The starting design is a 67-residue minibinder set against RibD, a riboflavin biosynthesis protein from Actinacidiphila bryophytorum. Structures here are computed, and each swap's effect is inferred from those predictions rather than measured.

Target: MRIKSRMSTSADGYVTTPAGWPALTADPAFVPGQSHGIREFLDGCEAALMGRTTFEPALNNDRWPWPDLDVFVLASHRPAGTPDHVVTESDPVRLLEAVRAANRGGDVHLIGGPRTIGTFHALGALDRLELVVLPLLFGGGMQLTPGLDPAAGLAFESQRALPGGAVEIAYSCEGSRAPLPGRPASQR

Starting binder: MTEEQKEIKRKAKEIVLRFLEKGEPPTIEEAEIVFQFLKEVKGATDPGALEQYFHLIFVLGQTGLLD

This is the structural model for those sequences.
Amino acid sequence: MRIKSRMSTSADGYVTTPAGWPALTADPAFVPGQSHGIREFLDGCEAALMGRTTFEPALNNDRWPWPDLDVFVLASHRPAGTPDHVVTESDPVRLLEAVRAANRGGDVHLIGGPRTIGTFHALGALDRLELVVLPLLFGGGMQLTPGLDPAAGLAFESQRALPGGAVEIAYSCEGSRAPLPGRPASQR
Amino acid sequence: MTEEQKEIKRKAKEIVLRFLEKGEPPTIEEAEIVFQFLKEVKGATDPGALEQYFHLIFVLGQTGLLD
Repeated sequence: MRIKSRMSTSADGYVTTPAGWPALTADPAFVPGQSHGIREFLDGCEAALMGRTTFEPALNNDRWPWPDLDVFVLASHRPAGTPDHVVTESDPVRLLEAVRAANRGGDVHLIGGPRTIGTFHALGALDRLELVVLPLLFGGGMQLTPGLDPAAGLAFESQRALPGGAVEIAYSCEGSRAPLPGRPASQR
Repeated sequence: MTEEQKEIKRKAKEIVLRFLEKGEPPTIEEAEIVFQFLKEVKGATDPGALEQYFHLIFVLGQTGLLD
């Protein structure tokens, strides 16, 4: 089981446009649900983990957005109308225990929002971070950093070029083994 | 829903159905209309929610956000 997050960012480090829209939608090569490695990331996910503000819009739908996933929500109280199969907890440690107890070997998508990603990152529960760096400069918008502890290390796992000049970078969040600046891996 | 919300929904539905029928992805301006629908009609306000629901709305089997 890996708890993993994926975000697109401009080359100058913004996860939203200045208007506040997700960065990926500003890329002309973007095809919803198909491009920029989204299918590969979602493959093998058995669960979704999210905060209340990410979850609540699903309660206004006639169709359930996650028919094939177990759903786990960090919320100070269970939102009215939450289906019985959705797990809610106010304590992130208890929610993480529930995620792990229910796991059948697949991965968990830590969707967001940024504070919820930061909460599970601070617990050492975020195993993998994937960034899609777009060939765009926004000059403003939301940064990823408010959701993550800047003192925590990342270890490089992989990279690949994507169509249209984007780069996918995958990191492990295992901390103390992260490469330090000025120490190339070949010296180890 | 307000008359403004109904108009946003109608436009968003046309954009999504065109993609599903013809494979034509939204333009930037069209993506903003779909985001306006998700934000103002469905209440998806944080970046995680907006990105997640944007992907799902274009895969009709994954969401009823247009219903």

The binder's second helix lies against target Trp21, Pro22 and Thr25. Its third helix supplies most of the interface, reaching target Phe30, Pro32, Ile111 and the stretch from Thr54 to Trp66. Each round swaps binder residues in the reference, the best design so far, which is initially this one.

Q: Can I order Phe35Tyr + Gly48Pro without worrying about losing binding?

A: No, predicted binding drops sharply. Phe35, in the second helix, rests against target Trp21, Pro22 and Thr25, while Gly48 grazes target Ile111. The variant has no reliable placement. A hydroxyl may suit that greasy patch poorly, or proline may distort the third helix.

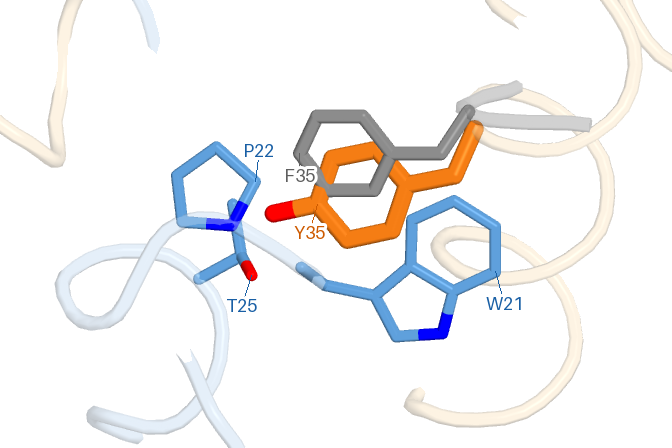
Phe35Tyr overlaid on the earlier pose near target Trp21, Pro22 and Thr25, with the old side chain gray, the new orange and target residues blue. These views use one predicted model apiece and draw its polar contacts as dashes; the description keeps to bonds found in a majority of the models.

Q: Would Glu32Asp + Ala44Asp likely compromise the binder's hold?

A: Yes, severely, in the prediction. Glu32 lies against target Trp21, and Ala44, in a loop, against target Pro57. No trustworthy pose emerges, but plausibly the shorter acid falls short of the tryptophan, or charge is unwelcome beside the proline.

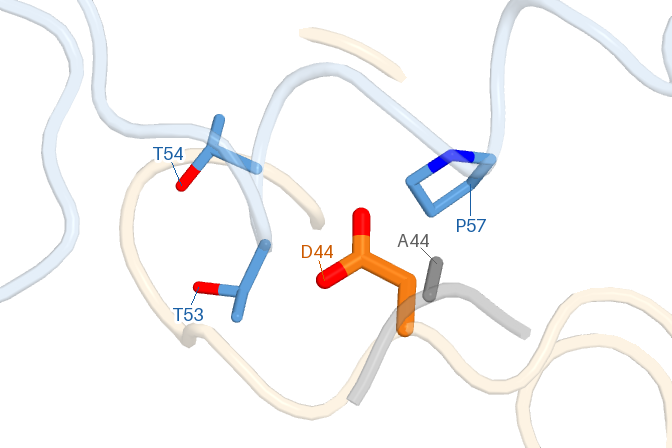
Ala44Asp with target Thr53, Thr54 and Pro57.

Q: What is the expected binding consequence of Phe19Leu + Tyr53Lys?

A: Collapse. Phe19, in the first helix, covers target Val31 and Pro32. Tyr53 hydrogen-bonds to the backbone of target Thr54 and Ala58 and nestles among target Pro57, Pro65 and Trp66. The variant's position is uncertain, though flexible lysine seems a poor substitute for that ring and hydroxyl.

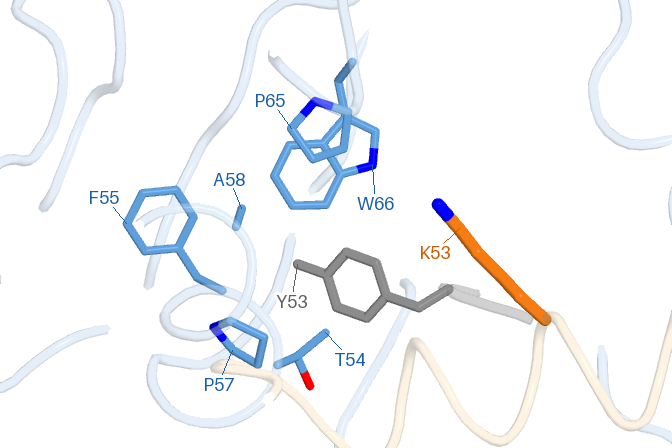
Tyr53Lys overlaid on the earlier pose near target Thr54, Pro57, Ala58 and Trp66.

Q: Is Phe19Leu + Lys39Asn + Asp46Glu predicted to bind more strongly or more weakly than the reference?

A: More weakly. Besides trimming Phe19, it shortens Lys39, which lies along target Trp21, and lengthens Asp46, which hydrogen-bonds to target Thr54. Reach may matter at either spot, but without a dependable pose the cause stays open.

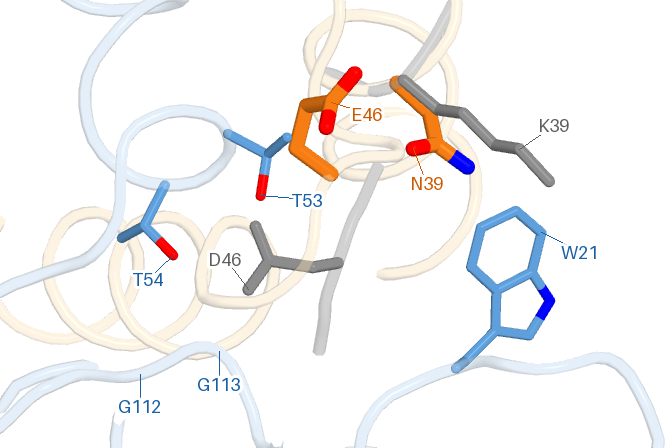
Asp46Glu and Lys39Asn overlaid on the earlier pose near target Trp21 and Thr54.

Q: If Asp46Tyr + Phe54Tyr were made, would you expect a stronger or weaker binder?

A: Much weaker, by prediction. A bulky ring replaces the loop aspartate bonded to target Thr54, and Phe54 gains a hydroxyl where it meets target Thr25, Phe30 and Pro32. Either could disturb the fit, and the variant cannot be placed with confidence.

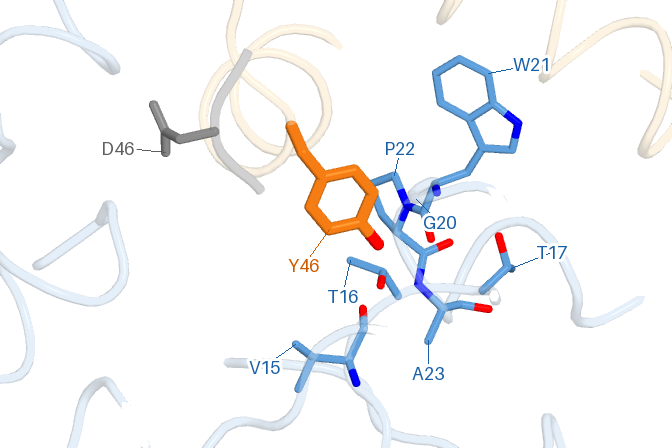
Asp46Tyr overlaid on the earlier pose near target Thr16, Trp21 and Pro22.

Q: How does Ala31Lys + Gln62Arg look for binding?

A: Promising: predicted binding improves, and this becomes the reference. Ala31 only brushes target Thr25, whereas Lys31 hydrogen-bonds to the backbone of target Leu24, Thr25 and Asp27, a natural role for an amine facing carbonyl oxygens. Loop residue 62 remains peripheral, shifting from target Trp64 and Pro65 toward Arg63 and Pro67. Lysine is the likelier contributor, though it is not tested alone.

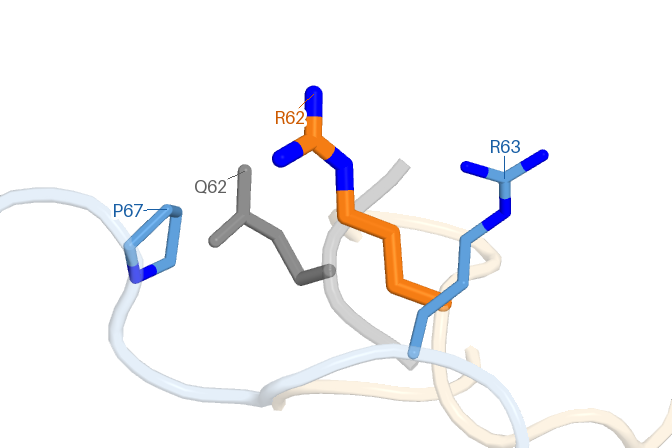
Gln62Arg near target Arg63 and Pro67, with the old binder overlaid on the new pose.

Q: Can I order Lys9Arg + Gln52Phe without fear of losing binding?

A: Yes, predicted binding improves greatly, and both swaps enter the reference. Gln52, in the third helix, meets target Ile111 alone, while Phe52 also reaches target Trp66 and His109. Residue 9 makes no lasting contact either way, so the gain probably reflects a ring filling this largely hydrophobic pocket.

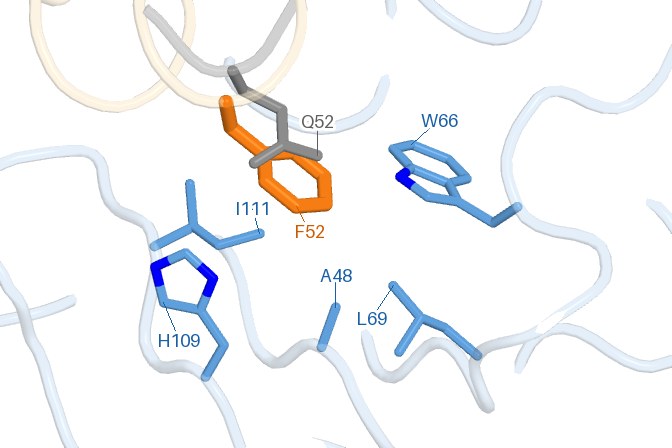
Gln52Phe with target Trp66, His109 and Ile111.

Q: Would Phe52Leu + Arg62Trp likely compromise the hold?

A: Yes, the modelled hold weakens greatly. Leu52 keeps target Ile111 but loses Trp66 and His109, suggesting that greasiness without the ring is insufficient. Arg62, by now resting against target Pro65 and Pro67, gives way to a tryptophan that keeps only Pro65.

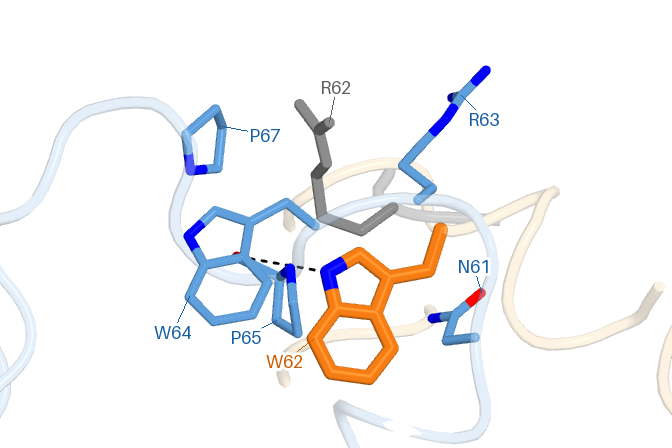
Arg62Trp with target Arg63, Pro65 and Pro67.

Q: What is the predicted binding consequence of Ile28Leu + Leu56Arg?

A: Decline. Residue 28 moves from target Ala26 to Thr25. Arg56, in the third helix, gains a salt bridge to target Asp68 and a hydrogen bond to the backbone of target Pro65, but surrenders leucine's packing against Pro65 and Trp66. The new polar links may not repay that loss.

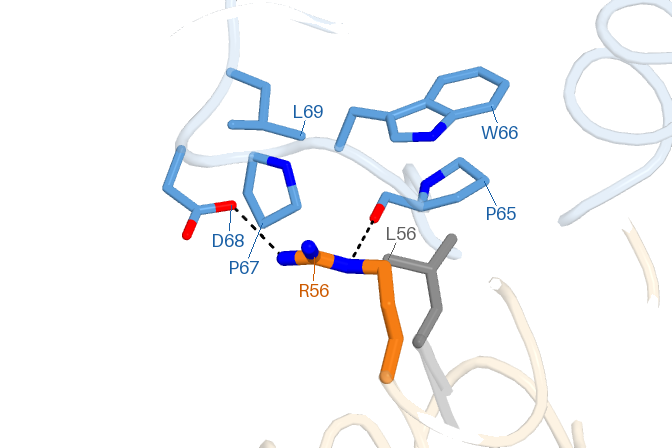
Leu56Arg with target Pro65, Trp66 and Asp68.

Q: Which better describes Lys31Ile + Arg62Trp: stronger than the reference, or weaker?

A: Weaker, as modelled. Ile31 touches target Thr25 and Pro32 but cannot supply lysine's hydrogen bonds to the backbone of target Thr25 and Asp27. Trp62 trades target Pro67 for Arg63 and Trp64. Since Arg62Trp appears in both this setback and an earlier one, it may share the blame.

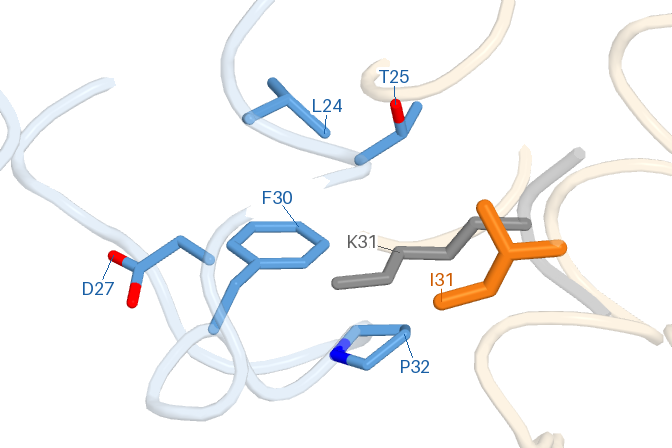
Lys31Ile with target Thr25, Asp27, Phe30 and Pro32.

Q: With Phe35Asn + Asp46Ser, would you predict a stronger or weaker binder?

A: Far weaker. Small, polar asparagine replaces the ring against target Trp21 and Pro22. Serine shortens the residue that bonds to target Thr54 and now also meets target Gly113 and Pro114. No settled pose results, so lost coverage is only a likely explanation.

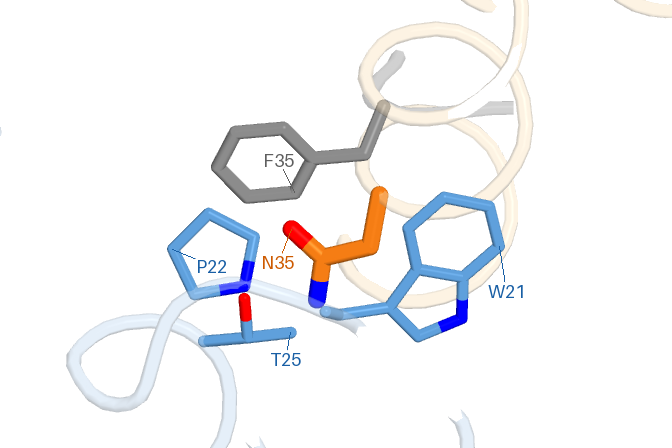
Phe35Asn overlaid on the earlier pose near target Trp21, Pro22 and Thr25.

Q: How does Leu17Glu + Leu50Gln + Phe52Glu look for binding?

A: Very poor: predicted binding deteriorates steeply. Leu50 sits against target Trp21 and Pro22, and Phe52 fills its pocket, so polar replacements presumably cost hydrophobic contact. Leu17 has no regular target partner, though a charge there might unsettle the first helix. The variant's placement is unreliable.

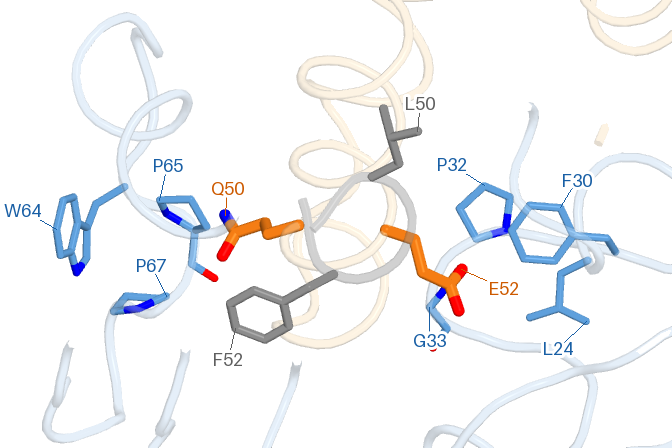
Phe52Glu and Leu50Gln with target Phe30, Pro32, Trp64 and Pro65.

Q: Can I order Phe54Tyr + Val59Asp without worrying about binding?

A: No, a large drop is predicted. Tyr54 keeps target Phe30 but exchanges Pro32 for Leu24. Asp59 hydrogen-bonds to the backbone of target Gly33, yet loses valine's packing against target Pro32 and Leu42. Both third-helix swaps abandon Pro32, which may prefer nonpolar neighbors.

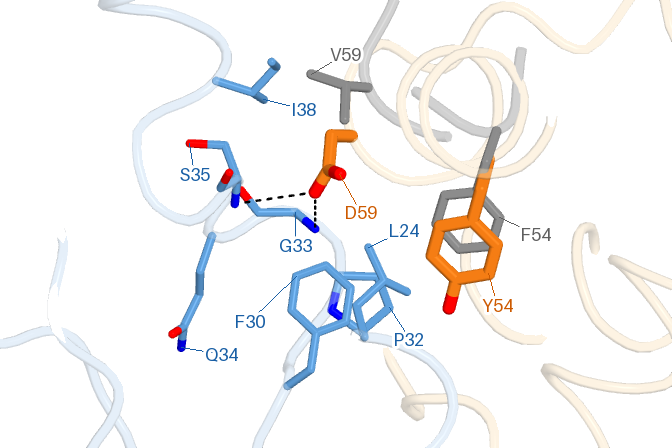
Val59Asp and Phe54Tyr with target Leu24, Phe30, Pro32 and Gly33.

Q: Would Phe52Ile + Tyr53Met likely loosen the binder's hold?

A: Yes, the computed loss is large. Ile52 leaves the pocket for target Leu42. Met53 merely skims target Asn61, losing tyrosine's backbone hydrogen bonds and its contact with target Pro57 and Trp66. These neighboring positions appear to need aromatic shape as well as hydrophobicity.

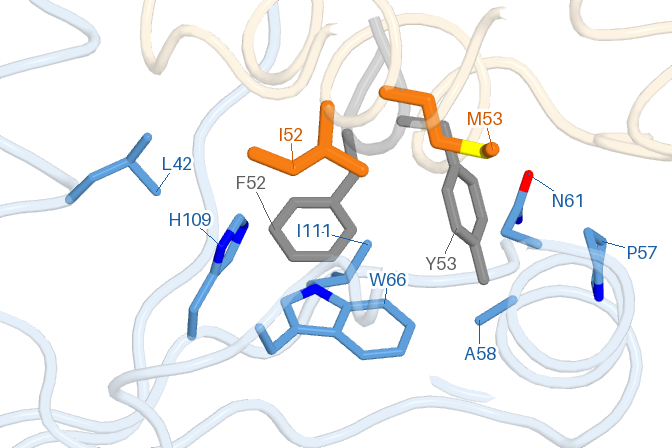
Tyr53Met and Phe52Ile with target Leu42, Asn61, Trp66 and Ile111.

Q: What verdict describes the predicted effect of Leu50Thr + Glu51Phe on binding?

A: Plunge. Thr50 loses leucine's contact with target Trp21 and Pro22, while Phe51 keeps target Pro22 and adds Met7. The binder shifts, and its Lys31 loses the hydrogen bond to target Thr25. Shrinking one third-helix side chain while enlarging the next may unseat it.

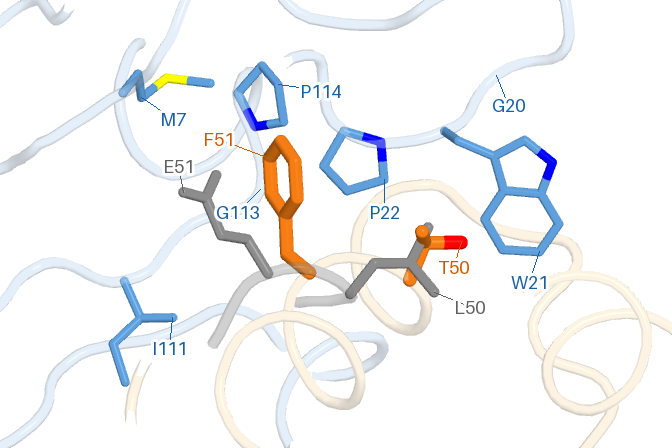
Glu51Phe and Leu50Thr with target Met7, Trp21 and Pro22.

Q: Is Phe35Met + Leu65Tyr expected to be stronger or weaker than the reference?

A: Much weaker. Met35 retains target Trp21 and Pro22 but misses Thr25. Tyr65, near the binder's end, keeps target Asn61 but loses Pro65. The pose moves, perhaps because flexible methionine supports it less well than a plain phenyl ring.

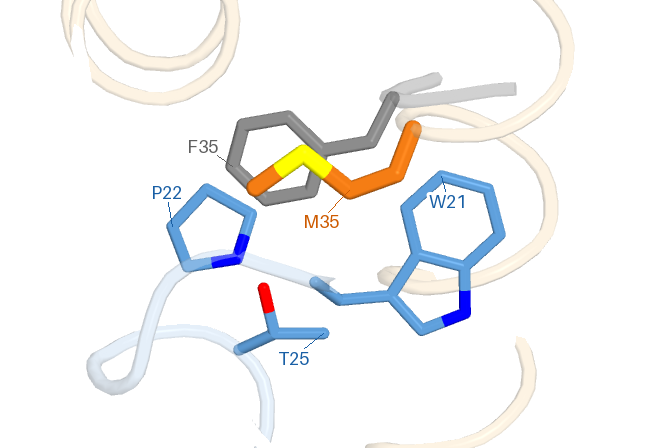
Phe35Met with target Trp21, Pro22 and Thr25.

Q: If Pro47Val + His55Asp + Leu60Lys were made, would you call the result stronger or weaker?

A: Stronger, in the prediction, and it becomes the reference. Along the third helix, Val47 keeps target Thr16 and trades Met142 for Pro22, while Asp55 keeps target Ile38 but loses Phe30. Leu60 hardly reaches target Arg39, whereas Lys60 lies along target Leu42 and forms a salt bridge with Asp43. That charge pairing is a plausible benefit, though the swaps cannot be separated.

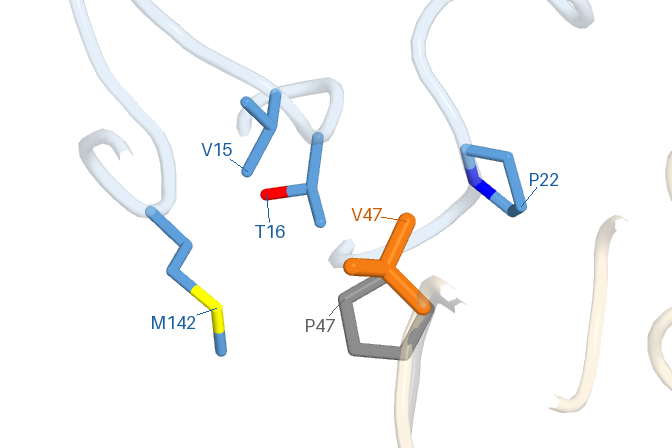
Pro47Val with target Thr16, Pro22 and Met142.

Q: How does Ala44Met + Phe54Trp + Thr63Arg look for binding?

A: Very poor, with predicted binding falling steeply. Ala44 lightly touches target Pro57, Phe54 rests against target Phe30 and Pro32, and Thr63 grazes target Arg63. No convincing pose is found, but the larger side chains may crowd the interface, and the two arginines may repel.

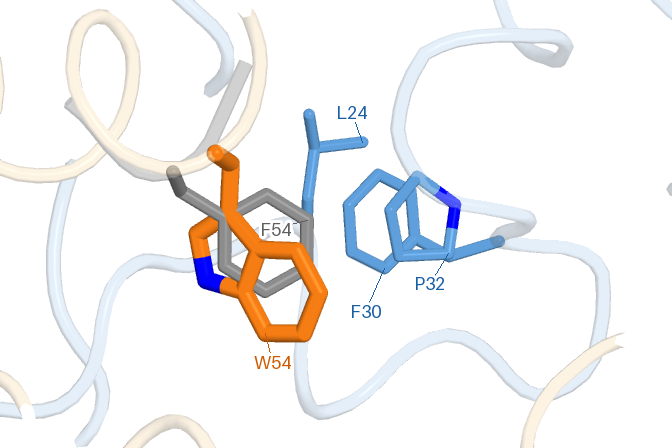
Phe54Trp with target Leu24, Phe30 and Pro32.

The best design overall carries Lys9Arg + Ala31Lys + Pro47Val + Gln52Phe + His55Asp + Leu60Lys + Gln62Arg. It is predicted to bind far better than the start, with a confidently modelled interface.

Final binder: MTEEQKEIRRKAKEIVLRFLEKGEPPTIEEKEIVFQFLKEVKGATDVGALEFYFDLIFVKGRTGLLD

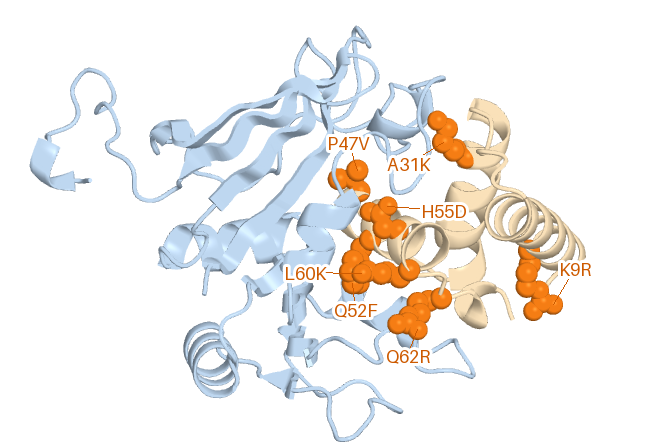
The final complex, with the target pale blue, the binder pale orange and side chains that differ from the start as orange spheres.

The predictions favor an aromatic core on the binder: Phe35 against target Trp21 and Pro22, Phe52 beside target Trp66, His109 and Ile111, Tyr53 bonded to the target backbone around Thr54, and Phe54 against target Phe30 and Pro32. Nonpolar Leu50, Leu56 and Val59 support it. Around that core, they favor polar side chains with the right reach: Lys31 to the target backbone near Thr25, Asp46 to target Thr54, and Lys60 and Arg62 to target Asp43 and Asp68.

Because swaps always come in groups, each preference is an inference. The patterns to avoid are replacing the core rings, even with similar ones, altering Asp46, adding bulk or charge at Ala44, and giving up hydrophobic packing for a new polar bond.